The target, a DUF2508 family protein from Bacillaceae: MFFRRKGWLRKEFDEKLLTQLTDIRTDWANQKALVDKSFDPSEEILSYAKLTEAKYFYLLKQAKNRKINIRK

The starting design, a 77-residue minibinder: SARIEAAKRRLYRIAAENPRHGRHLRDVVDHFKPPEHGREFLRRLEEILRIVRGNPRLDRWFRAAIRAFRELVRAAQ

The two are predicted to dock like this:
Amino acid sequence: MFFRRKGWLRKEFDEKLLTQLTDIRTDWANQKALVDKSFDPSEEILSYAKLTEAKYFYLLKQAKNRKINIRK
Amino acid sequence: SARIEAAKRRLYRIAAENPRHGRHLRDVVDHFKPPEHGREFLRRLEEILRIVRGNPRLDRWFRAAIRAFRELVRAAQ
């Protein structure tokens, strides 16, 4: 188990997760803004925004379960 | 764990059928690790199904995703 013997690999995994959280949070904010400004948002746009939100909260829960610092 | 891998494979196939939405589904599956259950994500998928009921293509896709993700959650119990 390589991550067990090399703490930097576990740190690398946690940093990747934090990077994905930052990216998805930005994507979610952009999608929400698009929906809020849309005259008549399609079900495709709405469902994509809600799926982005669902992924964000999923990854956030993963980070909390691993006790990764997510205050940034 | 054969059941978990079978459910993941099914989910990757479903994700490929809708590349845009499927990217997010794939990312969630990539991070799925027992003992984490994914029940909240499943519940949110079910909420989205109500949004897409007027779009048969999306309705069908989300129903397939929900069914396969429910199998994943159950296999990880």

The site is mostly helical. On the binder's second helix, His21 and His24 lie against target Tyr48 and Leu51, Val28 meets target Lys55 and Tyr58, and His31 reaches target Gln20 and Gln62. From the third helix, binder Phe41 rests on target Leu51, Ala54 and Tyr58, while the following loop and fourth helix approach the target's acidic Glu43 and Glu44.

All structures and effects on binding here are computed, not measured. Each variant edits the working design, the best binder so far.

## Variant 1

Q: What follows from changing aspartate 30 to phenylalanine, histidine 37 to isoleucine and isoleucine 51 to leucine?

A: The variant comes out ahead in the prediction and becomes the working design. Binder Phe30 lies against target Phe13 and Lys16, where aspartate had no stable partner. Binder Ile37 makes no lasting contact, and position 51 loosens its hold on target Leu46 and Lys50. The new nonpolar contact may help, but no edit is tested alone.

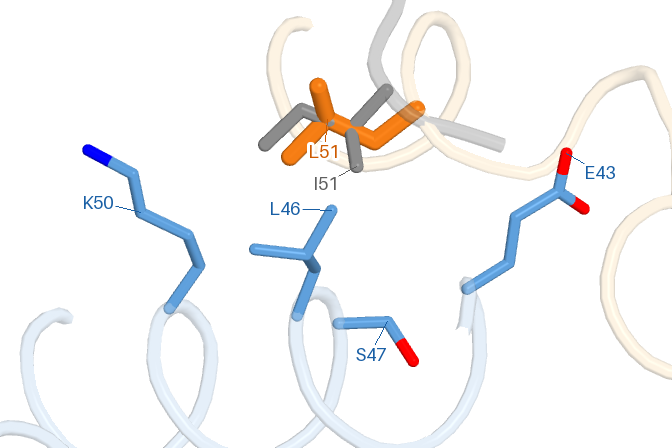
Isoleucine 51 to leucine, old side chain gray and new orange, with target Glu43, Leu46, Ser47 and Lys50 in blue. Throughout, dashed lines are the polar contacts of just the one model drawn; a bond that most other predictions lack is treated as absent in the text.

## Variant 2

Q: How do glutamate 36 to valine, tryptophan 61 to valine and phenylalanine 62 to asparagine fare?

A: The prediction is about level, so the working design stays. Binder positions 36 and 61 have no firm target contact before or after. Binder Asn62 gives up the ring's packing against target Ser47 and Leu51, which seems dispensable or offset by shifted contacts along the binder's second helix.

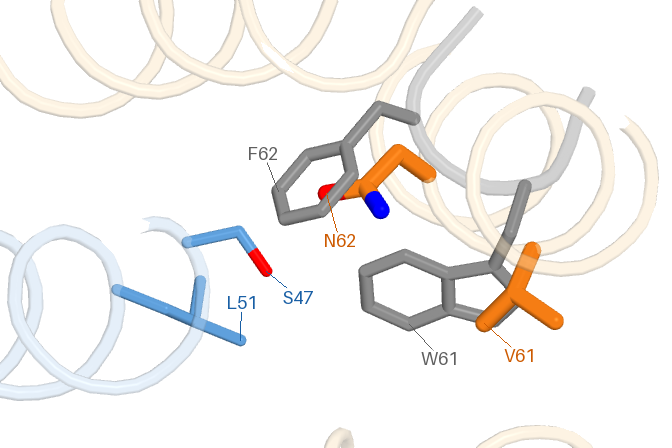
Phenylalanine 62 to asparagine and tryptophan 61 to valine, with target Ser47 and Leu51.

## Variant 3

Q: What about histidine 21 to tyrosine, histidine 24 to threonine and phenylalanine 32 to serine?

A: By the model, this variant is less likely to bind, and it is dropped. Binder His24 hydrogen-bonds to target Tyr48, Thr52 and Lys55, and the shorter threonine loses those bonds. That is a plausible cause, since binder Tyr21 keeps the old packing and position 32 only grazes the target.

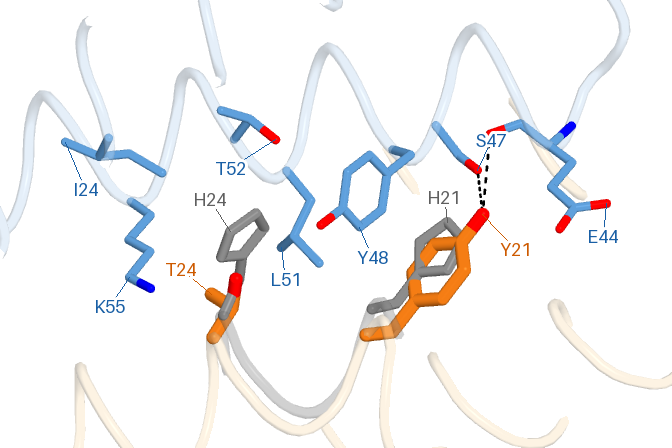
Histidine 21 to tyrosine and histidine 24 to threonine, with target Ser47, Tyr48, Leu51, Thr52 and Lys55.

## Variant 4

Q: What is the effect of arginine 57 to lysine with phenylalanine 62 to leucine?

A: Predicted binding hardly moves, and neither edit is kept. Binder Lys57 loses arginine's salt bridge to target Glu44, and binder Leu62 leaves target Ser47 and Leu51. These contacts may matter little, or new backbone hydrogen bonds to target Tyr58 and Gln62 may compensate.

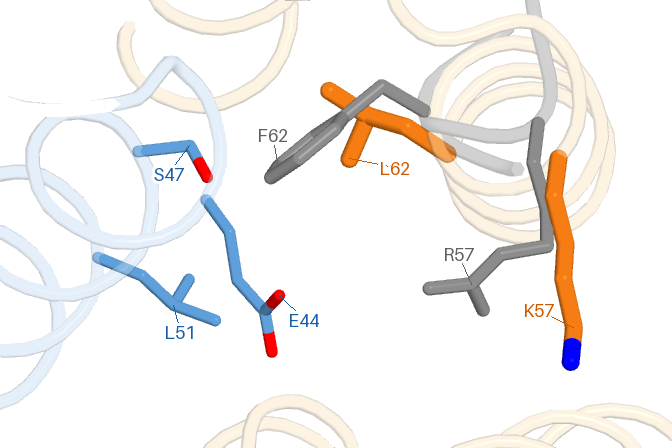
Phenylalanine 62 to leucine and arginine 57 to lysine, with target Glu44, Ser47 and Leu51.

## Variant 5

Q: Where do glutamate 36 to histidine, phenylalanine 41 to lysine and leucine 51 to alanine leave the design?

A: It falls far behind in the prediction and is discarded. The model cannot place this binder reliably, so its contacts are unknown. Binder Phe41 had covered target Leu51, Ala54 and Tyr58, and burying a charge there is probably costly, though the other edits may contribute.

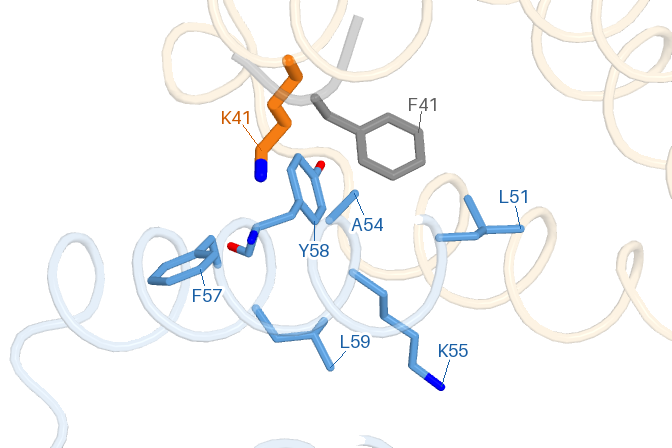
Phenylalanine 41 to lysine, overlaid on the earlier design's pose, with target Leu51, Ala54 and Tyr58.

## Variant 6

Q: What happens with glutamate 36 to arginine, arginine 53 to asparagine and asparagine 55 to tyrosine?

A: The model finds binding about as likely as before, and the working design stands. Binder Arg36 gains a hydrogen bond to target Asn65. In the binder's loop, Tyr55 adds packing against target Glu43, which position 53 still only brushes. The added contacts bring no evident benefit.

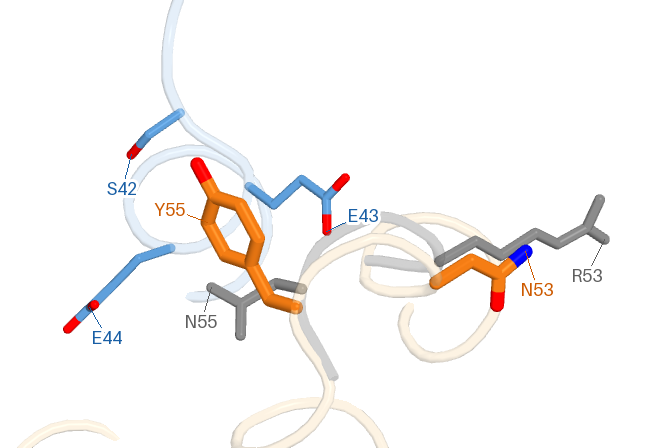
Asparagine 55 to tyrosine and arginine 53 to asparagine, with target Ser42, Glu43 and Glu44.

## Variant 7

Q: How does the design respond to valine 28 to leucine, histidine 31 to phenylalanine and phenylalanine 41 to tyrosine?

A: It comes out behind in the prediction, and the edits are dropped. Binder Leu28 keeps valine's partners. Binder Phe31 spreads onto target Phe13 and Lys16 but loses the hydrogen bond to target Gln20, while binder Tyr41 loses target Leu51. The larger side chains may fit less well, though their effects cannot be separated.

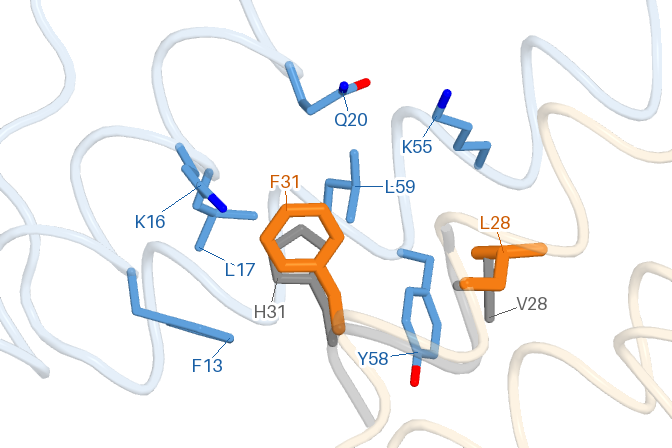
Histidine 31 to phenylalanine and valine 28 to leucine, with target Phe13, Gln20, Lys55 and Tyr58.

## Variant 8

Q: What about phenylalanine 30 to aspartate, histidine 31 to leucine and lysine 33 to serine?

A: This variant is more likely to bind, by the model, and becomes the working design. Binder Leu31 gives up target Gln20 and Leu59 and sits against target Phe13, Lys16 and Leu17, covering what binder Phe30 had touched. Binder Asp30 and Ser33 make only glancing contact. Leucine plausibly suits this largely nonpolar patch, but it is not tested alone.

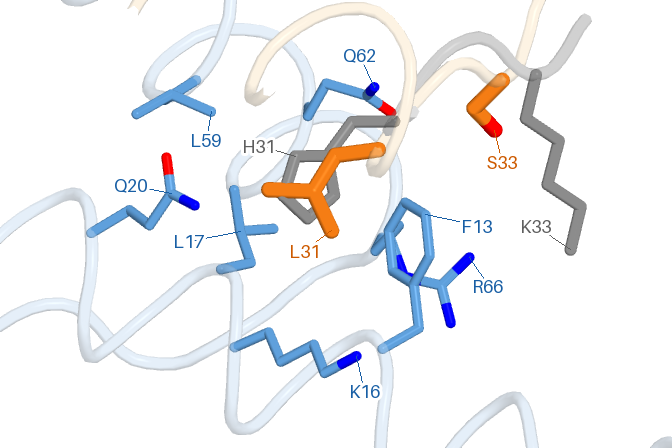
Histidine 31 to leucine and lysine 33 to serine, with target Phe13, Lys16, Leu17 and Gln62.

## Variant 9

Q: How do proline 34 to aspartate and phenylalanine 62 to tyrosine fare?

A: The prediction puts the pair ahead, and both edits join the working design. Neither new side chain does more than skim the target, so their own contacts do not explain the gain. Elsewhere, binder Arg20 and His21 form polar links to target Glu44, and binder Arg23 to target Tyr48, while hydrogen bonds to target Ser47, Thr52 and the Tyr48 backbone disappear. The benefit may be indirect.

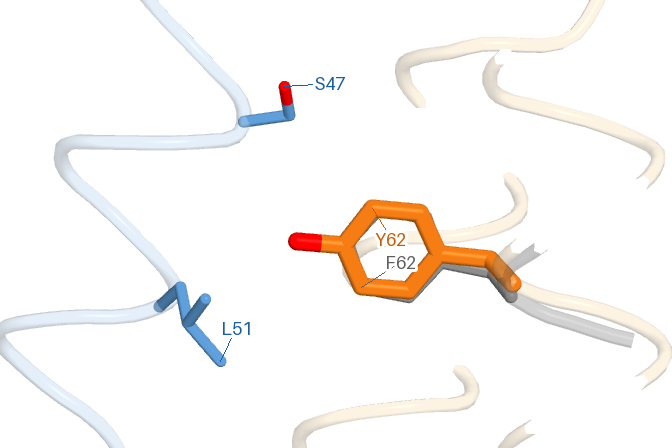
Phenylalanine 62 to tyrosine, with target Ser47 and Leu51.

## Variant 10

Q: What follows from arginine 20 to tryptophan and leucine 31 to tryptophan?

A: Binding becomes less likely in the model, so neither is kept. Binder Trp20 lies against target Glu44 and Tyr48 but cannot replace arginine's salt bridge. Binder Trp31 reaches target Gln20 and Leu59 while losing target Trp8. Lost charge pairing, excess bulk or both could be responsible.

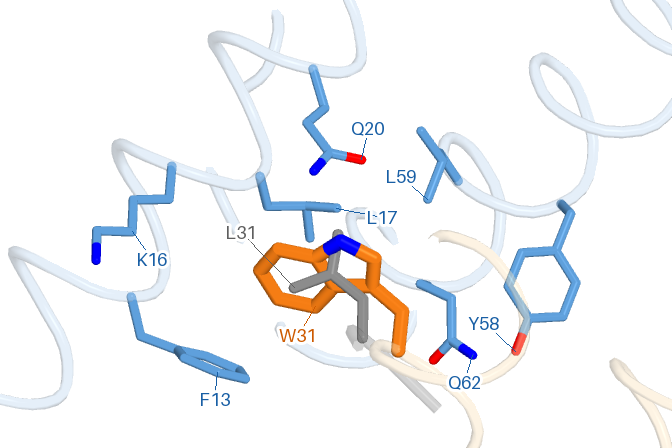
Leucine 31 to tryptophan, with target Phe13, Lys16, Leu17, Gln20 and Leu59.

## Variant 11

Q: What happens with arginine 20 to tyrosine, valine 28 to lysine and serine 33 to asparagine?

A: The variant lands far behind in the prediction and is set aside. Binder Tyr20 loses the salt bridge to target Glu44, while binder Asn33 preserves the hydrogen bond to target Gln62. Binder Lys28 loses contact with target Lys55 and the backbone bond to target Tyr58. Placing a positive charge beside that target lysine probably adds to the damage.

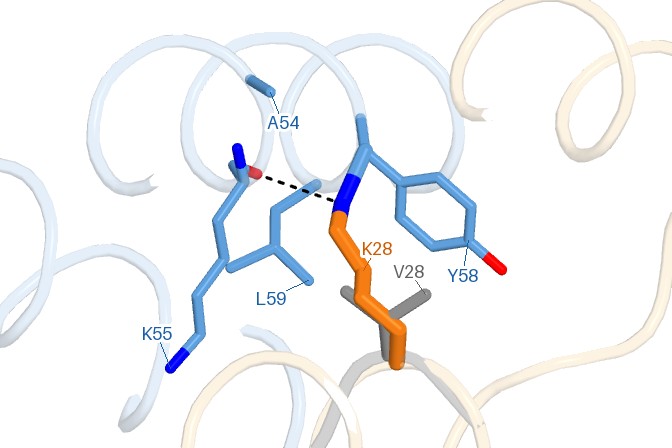
Valine 28 to lysine, with target Ala54, Lys55, Tyr58 and Leu59.

## Variant 12

Q: What is the effect of glutamate 40 to serine, leucine 51 to arginine and asparagine 55 to tyrosine?

A: The model rates this variant less likely to bind, and the working design stays. Binder Ser40 loses a salt bridge to target Lys61, and binder Arg51 trades packing on target Lys50 for a bridge to target Glu43. The binder loop's backbone bonds to that glutamate also vanish. The new bridge apparently does not repay these losses.

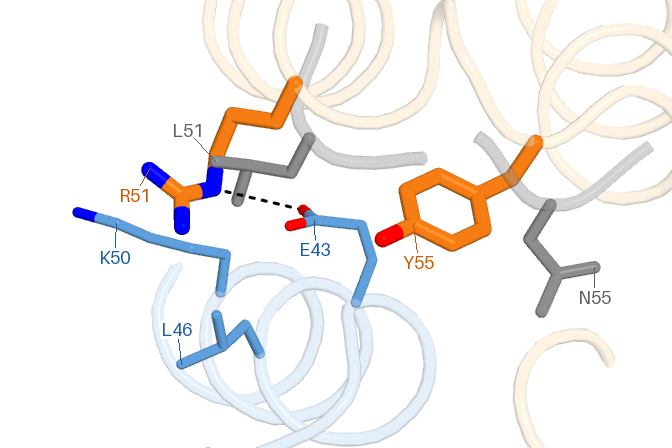
Leucine 51 to arginine and asparagine 55 to tyrosine, with target Glu43, Leu46 and Lys50.

## Variant 13

Q: Where do valine 28 to methionine, leucine 31 to tryptophan and tyrosine 62 to glutamine leave the design?

A: It trails by a wide margin in the prediction and is discarded. Binder Met28 loses target Tyr58, binder Trp31 loses target Trp8 and the backbone bond to target Gln62, and binder Gln62 has no stable partner. Enlarging positions 28 and 31 together may unseat this end of the binder's second helix.

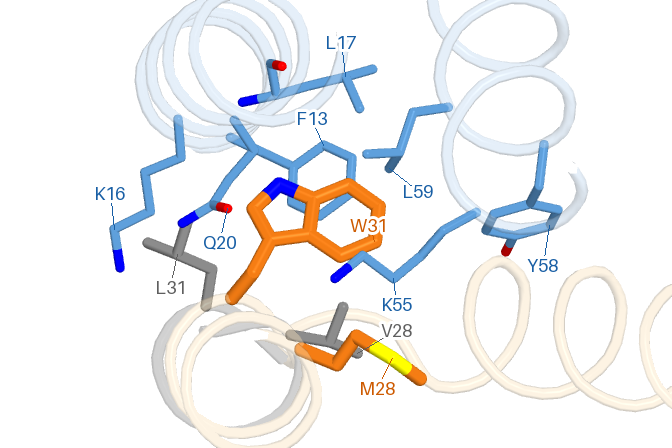
Leucine 31 to tryptophan and valine 28 to methionine, the old binder overlaid on the new pose, with target Phe13, Leu17, Lys55 and Tyr58.

## Variant 14

Q: What about arginine 23 to tyrosine, serine 33 to alanine and isoleucine 37 to alanine?

A: The prediction is essentially unchanged, and the edits are not adopted. Binder Tyr23 loses the hydrogen bond to target Tyr48. Binder Ala33 holds target Gln62 through a backbone bond, and binder Ala37 still meets target Tyr58, Lys61 and Gln62, suggesting that small side chains suffice at both positions.

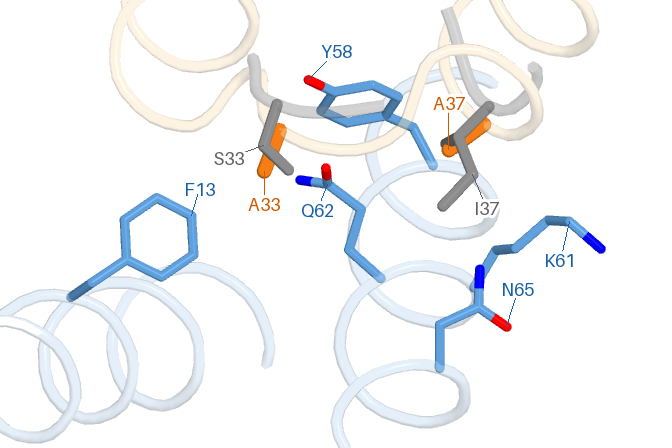
Isoleucine 37 to alanine and serine 33 to alanine, with target Tyr58, Lys61 and Gln62.

## Variant 15

Q: How do leucine 51 to isoleucine and asparagine 55 to aspartate fare?

A: The model gives a near tie, so the working design remains. Binder Ile51 adds target Leu46 and Ser47 to its contact with target Lys50, without apparent reward. Binder Asp55 keeps the bond to target Glu43, perhaps tolerated because that bond uses the backbone.

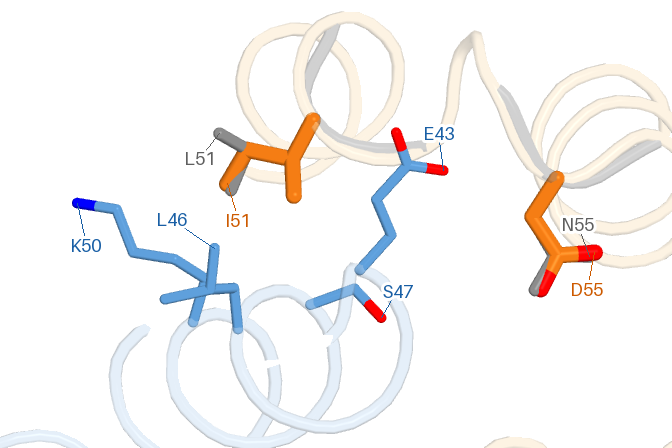
Leucine 51 to isoleucine and asparagine 55 to aspartate, with target Glu43, Leu46, Ser47 and Lys50.

## Variant 16

Q: What follows from phenylalanine 32 to methionine and leucine 58 to alanine?

A: Predicted binding stays about the same, and neither edit is kept. Binder Met32 retains the backbone bond to target Tyr58, which seems not to need a ring. Binder Ala58 leaves target Glu44 and only grazes target Glu43, suggesting that this edge is forgiving.

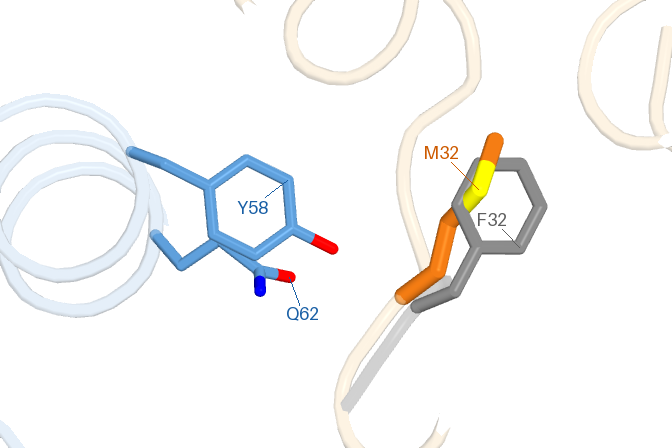
Phenylalanine 32 to methionine, with target Tyr58 and Gln62.

## Variant 17

Q: What happens with arginine 23 to leucine, histidine 24 to glutamine and leucine 51 to arginine?

A: This combination comes out behind in the prediction and is dropped. Binder Gln24 reproduces histidine's contacts, but binder Leu23 loses target Tyr48 and binder Arg51 scarcely reaches target Lys50. The bridge from binder Arg20 to target Glu44 also breaks. Several losses may be adding up.

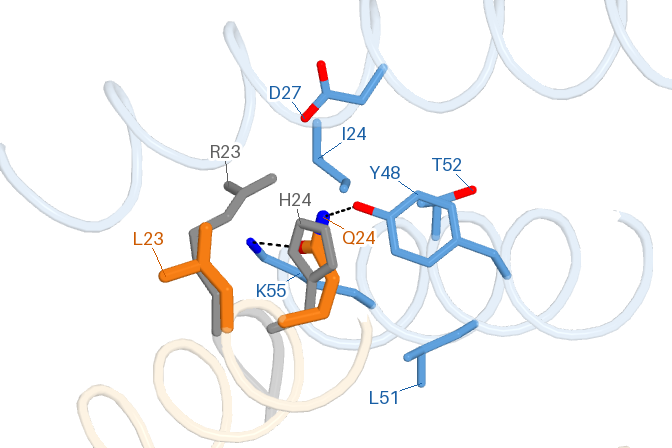
Histidine 24 to glutamine and arginine 23 to leucine, with target Tyr48, Leu51 and Lys55.

## Variant 18

Q: How does the design respond to aspartate 30 to asparagine, leucine 31 to glutamine and tyrosine 62 to phenylalanine?

A: It is far less likely to bind, by the model, and the working design stands. Binder Asn30 stays peripheral. Binder Gln31 loses target Trp8 and Lys16 and sets a polar amide against target Phe13 and Leu17, probably a poor match. Binder Phe62 returns to target Ser47, and the polar links gained in variant 9 disappear, which may also contribute.

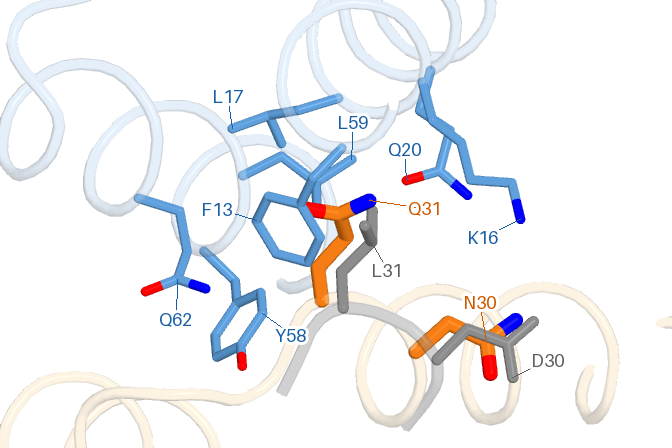
Leucine 31 to glutamine and aspartate 30 to asparagine, with target Phe13, Lys16, Leu17 and Leu59.

## The design and its target

The best design is variant 9, far ahead of the start in the prediction: SARIEAAKRRLYRIAAENPRHGRHLRDVVDLFSDPEIGREFLRRLEEILRLVRGNPRLDRWYRAAIRAFRELVRAAQ

It carries Leu31, Ser33, Asp34, Ile37, Leu51 and Tyr62, with position 30 back at its original aspartate.

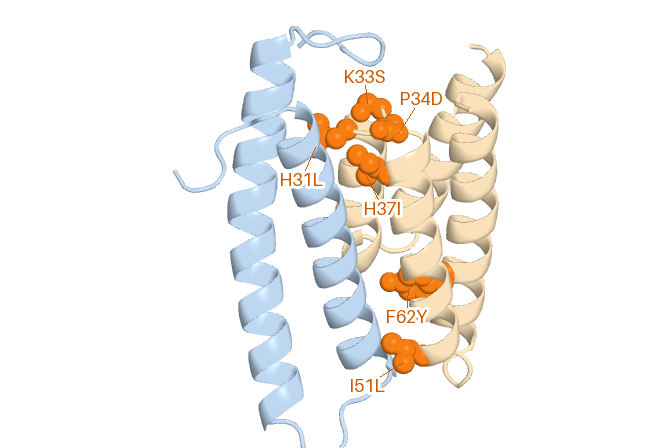
The final complex, target pale blue and binder pale orange, with side chains that differ from the start as orange spheres.

The predictions favor a closely fitted nonpolar core: binder Leu31 against target Trp8, Phe13, Lys16 and Leu17, a compact binder Val28 against target Lys55 and Tyr58, and an aromatic binder Phe41 over target Ala54 and Tyr58. Because edits always come in groups, these preferences are inferences.

Around that core, they favor polar partners: binder Arg20 and His21 for target Glu44, a side chain at binder position 24 long enough to hydrogen-bond with target Tyr48 and Lys55, and binder Glu40 for target Lys61. Binder Asp27, Arg44 and Ile48 also line the interface but are untested. Binder Tyr62 may help indirectly, while binder positions 32, 33, 37, 57 and 58 tolerate at least some substitution.

The predictions disfavor variants that put charge at binder positions 28 or 41, extra bulk at 28 or 31, glutamine at 31, threonine at 24 or arginine at 51, or that replace the arginine at 20 with an aromatic ring.